Target, a glutaredoxin family protein from Cetobacterium: MKIILFTLPTCKYCIPAKELLNDRKDIKIINLESHEELAIKYGIRSVPTLIEERCNEFKSYVGLDQIQEFIKKNTYSKPCCKDN

Starting antibody Fv: VH: DVQLQESGPSLVKPSQTLSLTCSVTGDSIAYILWSWIRKFPGNRLEYMGFVSFSGKAYYNPSLKSRISITRDTSKNQYYLDLNSVTTEDTATYYCANSEFNYWGQGTLVTVSA VL: DIVLTQSPATLSVTPGNSVSLSCRASQSVKTFLHWYQQKSHESPRLLIKYASERVSGIPSRFSGSGSGTDFTLSINSVETEDFGMYFCQQRPGIIDTFGGGTKLEIK

The predicted pose of the binder on its target:
Amino acid sequence: MKIILFTLPTCKYCIPAKELLNDRKDIKIINLESHEELAIKYGIRSVPTLIEERCNEFKSYVGLDQIQEFIKKNTYSKPCCKDN
Amino acid sequence: DVQLQESGPSLVKPSQTLSLTCSVTGDSIAYILWSWIRKFPGNRLEYMGFVSFSGKAYYNPSLKSRISITRDTSKNQYYLDLNSVTTEDTATYYCANSEFNYWGQGTLVTVSA
Amino acid sequence: DIVLTQSPATLSVTPGNSVSLSCRASQSVKTFLHWYQQKSHESPRLLIKYASERVSGIPSRFSGSGSGTDFTLSINSVETEDFGMYFCQQRPGIIDTFGGGTKLEIK
């Protein structure tokens, strides 16, 4: 399972989103400025957006409110399910 | 708070171009992308397309080369042009965000001779 | 292109009874299937995301299930405020698609 926070420079709510996740080393932060291919792959149409990807499926948490819902789940990054 | 308003003509003649504007307030369209969607008289919804963060437009293939979606981030506006309209393009046109939890109130466009 | 087929087109129900609405995809959309309600003269409202995740503020009588190609929206004990159109929607790539809708009306 991968956890990715997508951001853009000077995005109004991206700074608070990073601060909410500051203690999480299992979250990758990606700046979409040079990564349109990832925006297309994950269907990112706003920032900040957090992606929880597991076994070729993903869920989106769009904006601060949904990112806070993700945090309340007490979820952390772990290896994706192997092929079984 | 984010607010959206569609504006444009309510009546367009066949073969003309339908042109609409979506005005967004409360946040920048550079960081929140909006889509054009229409609802036909029979209540069917059709996703029309959007403009990406880079300014590249992506369209429903069913609309082919008839559609153009553009934006002006300095005015915080999205634009829809639909060319060569027919009576089958009569619909309520909406702009909406990526999760479709923010929708404009919609504007009815009638295509009639 | 992925086609979403909703059935039935119209569903008549007496308030207090429960119903299930079907959405079938022409190919697998995994769990990337969302449900919307649209009442008369209103904009659509998101009810369920990712097949089964109820949106905050949506009553618990709404639930979603399914994965792959077959999806169900269930309304337990329908209330008079629930009548209207229901749409499924998916995003398998860049362009979203909607189902044809189910009209929920009073019996």

Binder residues are marked HC (heavy chain) or LC (light chain) and numbered sequentially along each chain, without an antibody numbering scheme. Unmarked residues belong to the target. Every structure and binding effect described here is a computational prediction, not a measurement.

The site spans a target loop containing Ile44, Arg45, Ser46 and Val47, a neighbouring loop with Thr10 and Cys11, a helix bearing Glu36 and Ile40, and strand residues including Phe58 and Val62. At the start, HC CDR1 runs along the Arg45 loop, HC CDR2 reaches the helix, and both CDR3 loops approach Arg45. LC CDR1 and CDR2 lie toward the strand residues. Each design is compared with its parent, the best design so far.

## Design 1

With HC tyrosine 31 to aspartate, HC lysine 56 to histidine and HC tyrosine 58 to methionine included, the binder is predicted to underperform the parent. No reliable pose emerges, so only the old contacts can guide us. HC Tyr31 hydrogen-bonds to Thr10 and packs on Cys11 and Val47, while HC Tyr58 bonds to Glu36 and packs on Ile40. HC Lys56 only grazes Glu36. Losing the tyrosines, each offering both a ring and a hydroxyl, is the likely cost.

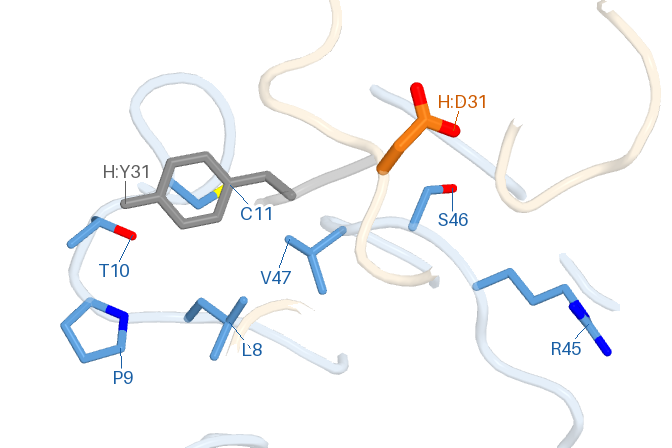
HC tyrosine 31 to aspartate near Thr10, Cys11 and Val47, with the old side chain gray, the new one orange and target residues blue. Here and below, any dashes link polar atoms that lie close in one sampled model; some don't hold up in repeat predictions, and the text doesn't count them.

## Design 2

After HC leucine 33 to glutamine, HC glutamate 99 to proline and LC arginine 91 to glutamate, the binder is expected to hold the target more loosely than the parent does. Its placement is uncertain. In the parent, HC Leu33 packs on Arg45 and pairs with its backbone, HC Glu99 rests on Val62, and LC Arg91 puts a like charge near Arg45. Reversing that charge looks helpful, but lost hydrophobic packing or a proline-constrained loop could outweigh it.

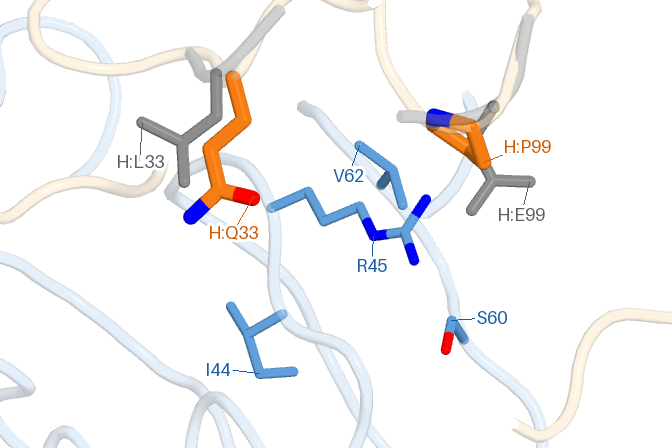
HC leucine 33 to glutamine and HC glutamate 99 to proline, with Arg45 and Val62.

## Design 3

Once HC tyrosine 31 to phenylalanine and HC leucine 33 to glutamate are introduced, the predicted interaction weakens. The complex cannot be modelled with confidence. Phenylalanine keeps the ring but lacks the hydroxyl that can bond to Thr10. Glutamate might attract Arg45, yet it puts a charge where leucine supplies nonpolar packing. Either mutation could be responsible.

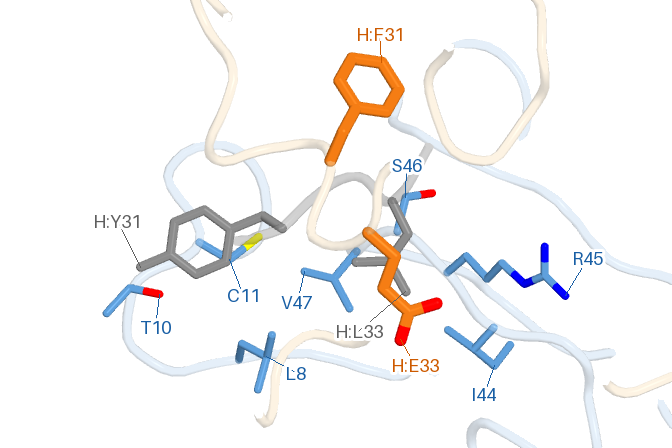
HC tyrosine 31 to phenylalanine and HC leucine 33 to glutamate, with Thr10, Cys11, Arg45 and Val47.

## Design 4

As long as it carries HC isoleucine 32 to leucine, HC serine 35 to glutamate and LC arginine 91 to serine, the binder is predicted to fall behind the parent. No dependable pose shows why. The mutations reshape the side chain against Ser46, add an acid at a position that only brushes Arg45, and remove both the repulsion and the packing of LC Arg91. Making the surroundings of Arg45 more negative is apparently not sufficient.

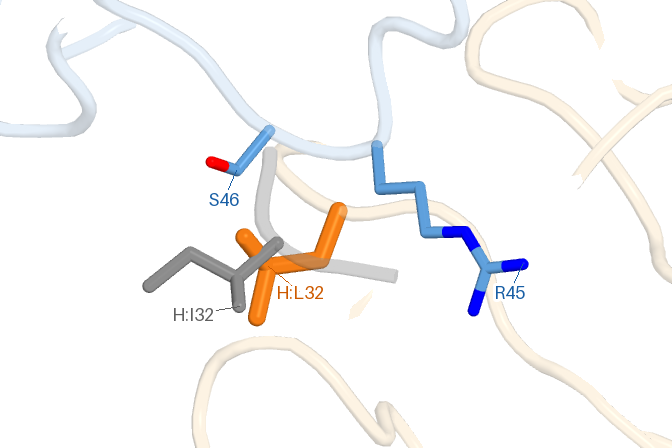
HC isoleucine 32 to leucine beside Arg45 and Ser46.

## Design 5

After HC isoleucine 32 to glutamine and HC glutamate 99 to histidine, the modelled binder holds the target more tightly than the parent does. HC Gln32 packs on Ser46, as isoleucine did. HC His99 keeps the Val62 contact, adds packing on Arg45 and hydrogen-bonds to Ser46. Its ring, both flat and polar, plausibly explains the gain, although neither mutation is tested alone.

Nearby, HC Ser98 gains a backbone hydrogen bond to Arg45, and HC Phe53 reaches Ala39. HC Tyr47 and HC Phe50 lose their Arg45 contacts, and LC Glu53 stops packing on Lys59. This design becomes the parent.

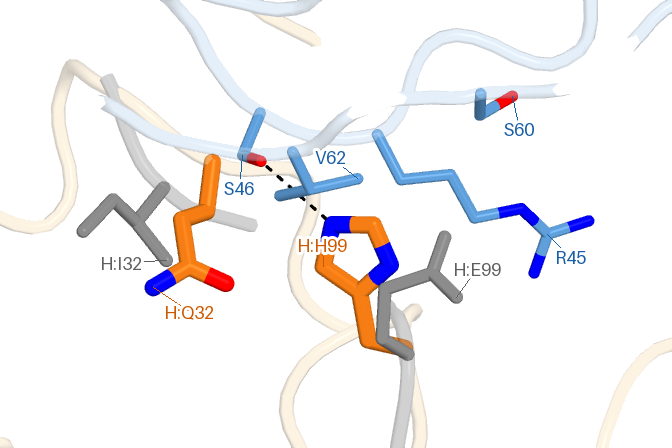
HC glutamate 99 to histidine and HC isoleucine 32 to glutamine, with Arg45, Ser46 and Val62.

## Design 6

Once HC serine 98 to glycine, LC arginine 91 to glutamate and LC glycine 93 to lysine are introduced, the computed interaction strengthens. LC Glu91 still packs on Arg45 but now forms a salt bridge where like charges met. HC Gly98 gives up packing while keeping its backbone bond to Arg45, and LC Lys93 merely skims Ile40 and Lys41. The charge reversal is the most persuasive explanation, though its presence in design 2 shows that context matters. All three mutations carry forward.

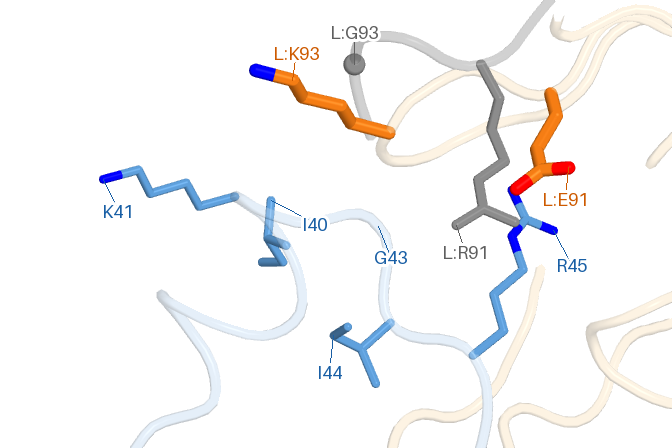
LC arginine 91 to glutamate and LC glycine 93 to lysine, with Ile40, Lys41 and Arg45.

## Design 7

With LC isoleucine 94 to threonine, the binder is expected to track the parent closely. Isoleucine packs on Ile40, whereas the smaller, more polar threonine hardly reaches it. This hydrophobic contact therefore seems to contribute little. The parent is retained.

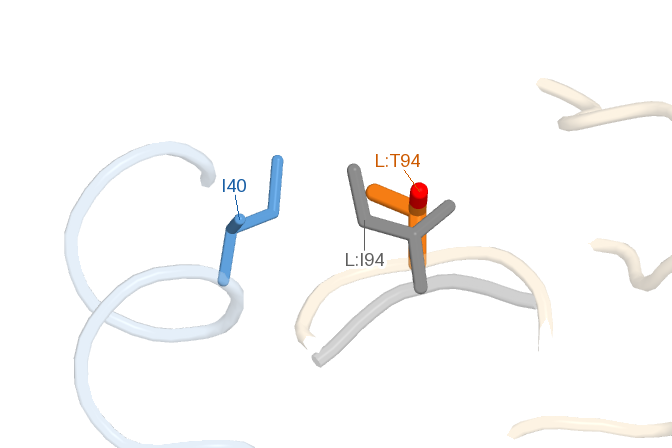
LC isoleucine 94 to threonine beside Ile40.

## Design 8

After HC leucine 33 to isoleucine, the binder is predicted to grip the target more tightly than the parent does. Both residues pack on Arg45 and pair with its backbone, so the contacts do not explain the gain. Isoleucine branches closer to the main chain and favors an extended conformation, which may steady that pairing. This design is the new parent.

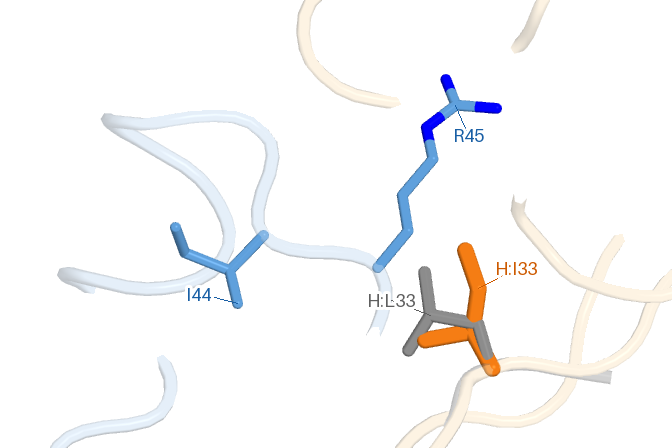
HC leucine 33 to isoleucine beside Ile44 and Arg45.

## Design 9

Once HC serine 52 to aspartate, HC phenylalanine 53 to leucine and HC glycine 98 to aspartate are introduced, the predicted interaction weakens sharply. There is no trustworthy pose, but the old contacts suggest several causes. HC Ser52 hydrogen-bonds to Glu36, which an aspartate would repel. HC Phe53 packs among Leu8, Leu32, Ile44, Arg45 and Ser46, a patch that leucine may cover less fully. HC Asp98 could also disturb the backbone bond to Arg45.

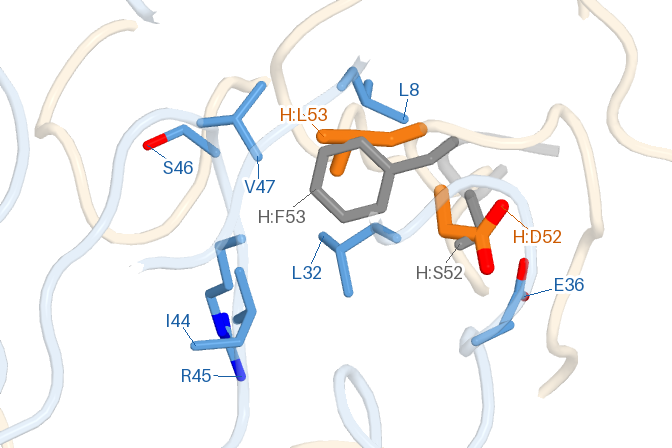
HC phenylalanine 53 to leucine and HC serine 52 to aspartate, laid onto the parent's pose, with Leu8, Leu32, Glu36 and Ile44.

## Design 10

With HC lysine 56 to arginine in place, the binder's predicted affinity stays close to the parent's. Both side chains make only glancing contact with Glu36, so the swap preserves the charge without establishing a salt bridge. The mutation is not kept.

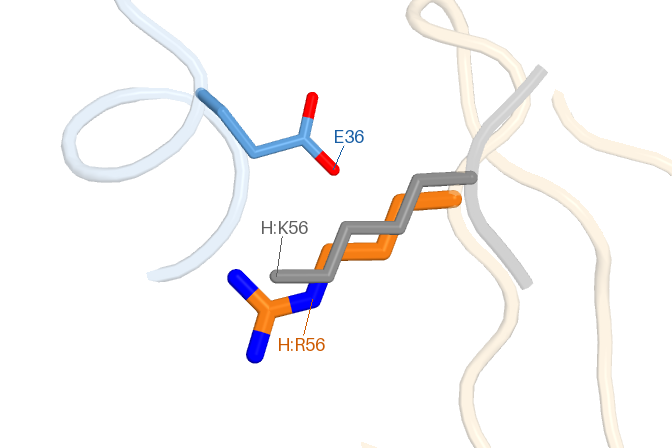
HC lysine 56 to arginine near Glu36.

## Design 11

After HC phenylalanine 53 to asparagine, LC tyrosine 50 to asparagine and LC isoleucine 94 to valine, the binder is computed to hold the target far more loosely than the parent does. How it docks is unresolved. LC Tyr50 only brushes Ser60 in the parent, and LC position 94 has already tolerated a smaller residue. Suspicion thus falls on HC Asn53, a small polar side chain facing the largely hydrophobic patch around Leu8, Leu32 and Ile44.

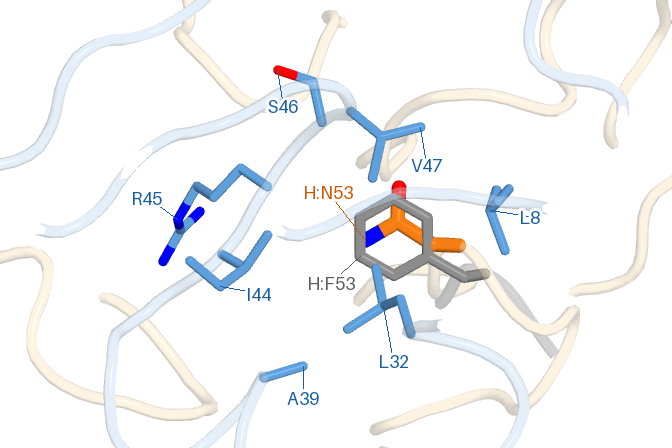
HC phenylalanine 53 to asparagine, with Leu8, Leu32, Ala39 and Ile44.

## Design 12

Once LC phenylalanine 32 to tyrosine is introduced, the modelled interaction persists essentially unaltered. Packing on Phe58 gives way to a hydrogen bond with that residue's backbone, apparently an even trade. The parent stays as it is.

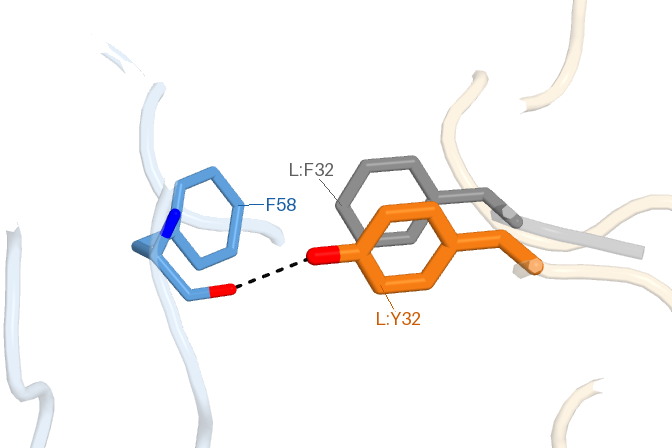
LC phenylalanine 32 to tyrosine beside Phe58.

## Design 13

With HC tyrosine 31 to asparagine, HC phenylalanine 53 to tyrosine and HC phenylalanine 100 to aspartate included, the binder is predicted to underperform the parent by a wide margin. No convincing pose is found. HC Asn31 lacks the ring that packs on Thr10, Cys11 and Val47, and HC Tyr53 brings a hydroxyl to a mostly nonpolar patch. HC Phe100 scarcely contacts Arg45, but replacing it with a charge might unsettle the antibody's own packing. These effects cannot be separated.

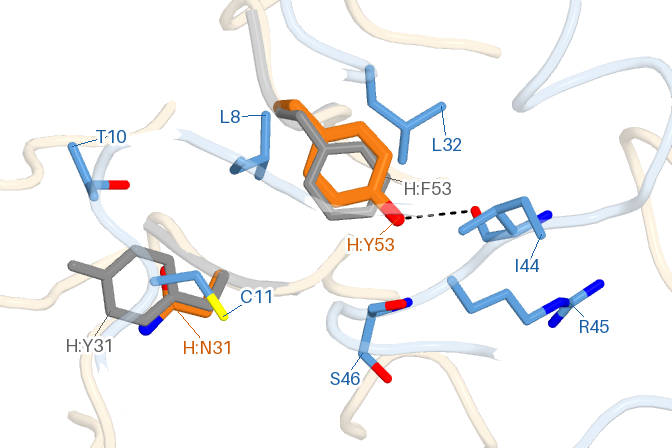
HC phenylalanine 53 to tyrosine and HC tyrosine 31 to asparagine, with Leu8, Thr10, Cys11, Leu32 and Ile44.

## Design 14

After HC alanine 30 to arginine, LC phenylalanine 32 to tyrosine and LC proline 92 to glycine, the binder is expected to hold the target more tightly than the parent does. HC Arg30 extends a light contact with Leu8 to Pro9 and Thr10. LC Tyr32 again bonds to the Phe58 backbone, which brought no gain alone. LC Gly92 makes a backbone hydrogen bond to Arg45, which proline only grazed. Glycine's flexibility may let the loop turn toward that residue, though HC Arg30 could also contribute. This design becomes the parent.

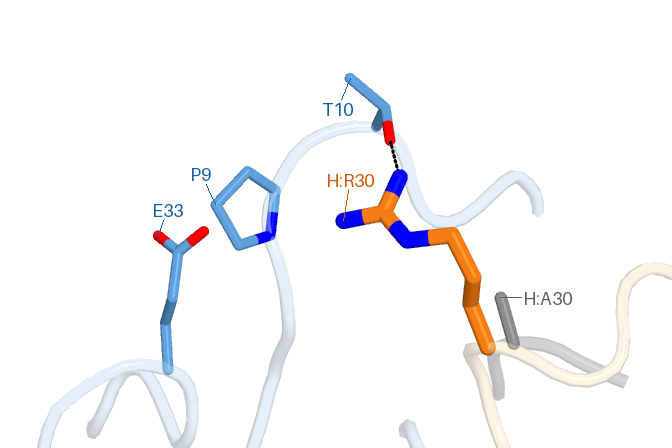
HC alanine 30 to arginine near Pro9, Thr10 and Glu33.

## Design 15

Once LC lysine 93 to alanine is introduced, the predicted interaction remains much the same. Lysine lies at the fringe of Ile40, Lys41 and Gly43, and alanine just brushes Ile40. The long charged side chain seems dispensable, but removing it offers no advantage, so the parent stands.

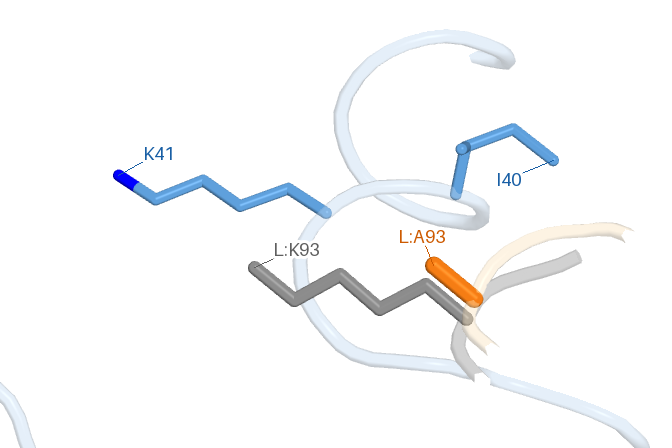
LC lysine 93 to alanine near Ile40 and Lys41.

## Design 16

As long as HC serine 52 to threonine is included, the binder is predicted to underperform the parent. Threonine keeps the hydrogen bond to Glu36 and adds packing on it. However, HC Phe53 loses Ala39, and LC Gly92 loses its bond to Arg45. The extra methyl group may shift the fit enough to cost contacts elsewhere, and the mutation is dropped.

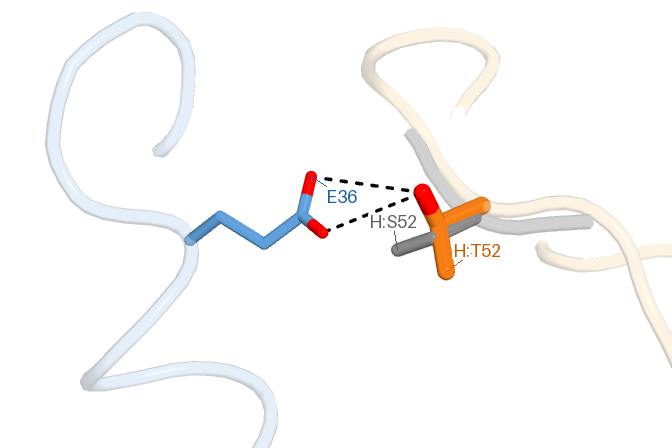
HC serine 52 to threonine beside Glu36.

## What the predictions favor

The best design overall is design 14: VH: DVQLQESGPSLVKPSQTLSLTCSVTGDSIRYQIWSWIRKFPGNRLEYMGFVSFSGKAYYNPSLKSRISITRDTSKNQYYLDLNSVTTEDTATYYCANGHFNYWGQGTLVTVSA VL: DIVLTQSPATLSVTPGNSVSLSCRASQSVKTYLHWYQQKSHESPRLLIKYASERVSGIPSRFSGSGSGTDFTLSINSVETEDFGMYFCQQEGKIIDTFGGGTKLEIK

It combines the mutations of designs 5, 6, 8 and 14. Its interface is modelled with confidence, and it is predicted to bind far better than the starting Fv.

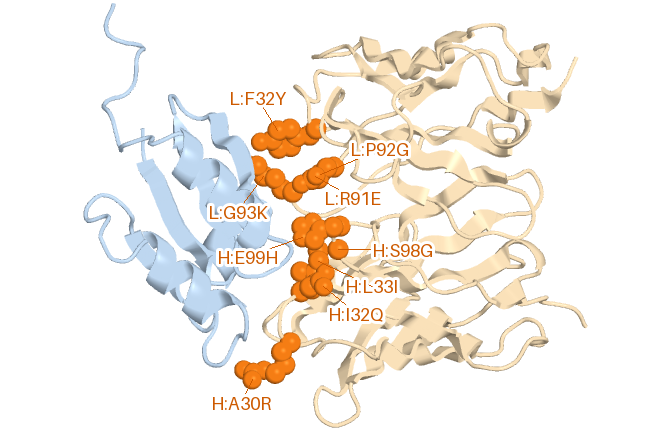
The final complex, with the target pale blue, the binder pale orange and side chains that differ from the start as orange spheres.

The predictions favor a binder built around Arg45. Acids at LC 91 and LC 96 form salt bridges with it, glycines at HC 98 and LC 92 offer backbone hydrogen bonds, and HC Ile33 packs against it while pairing with its backbone. Histidine suits HC 99, where it links Arg45, Ser46 and Val62, and HC Gln32 also rests on Ser46.

Aromatic side chains appear to anchor the adjacent surface: HC Tyr31 at Thr10, Cys11 and Val47, and HC Phe53 on the patch around Leu8, Leu32 and Ile44. Every design replacing either fares worse, though always with other mutations present. Glu36 takes hydroxyl donors from HC Ser52, HC Ser54 and HC Tyr58. HC 56 and LC 32, 93 and 94 tolerate the single substitutions tried.

The predictions argue against extra bulk at HC 52 and, less directly, against an acid facing Glu36, a polar side chain at HC 33, or a positive charge beside Arg45 at LC 91.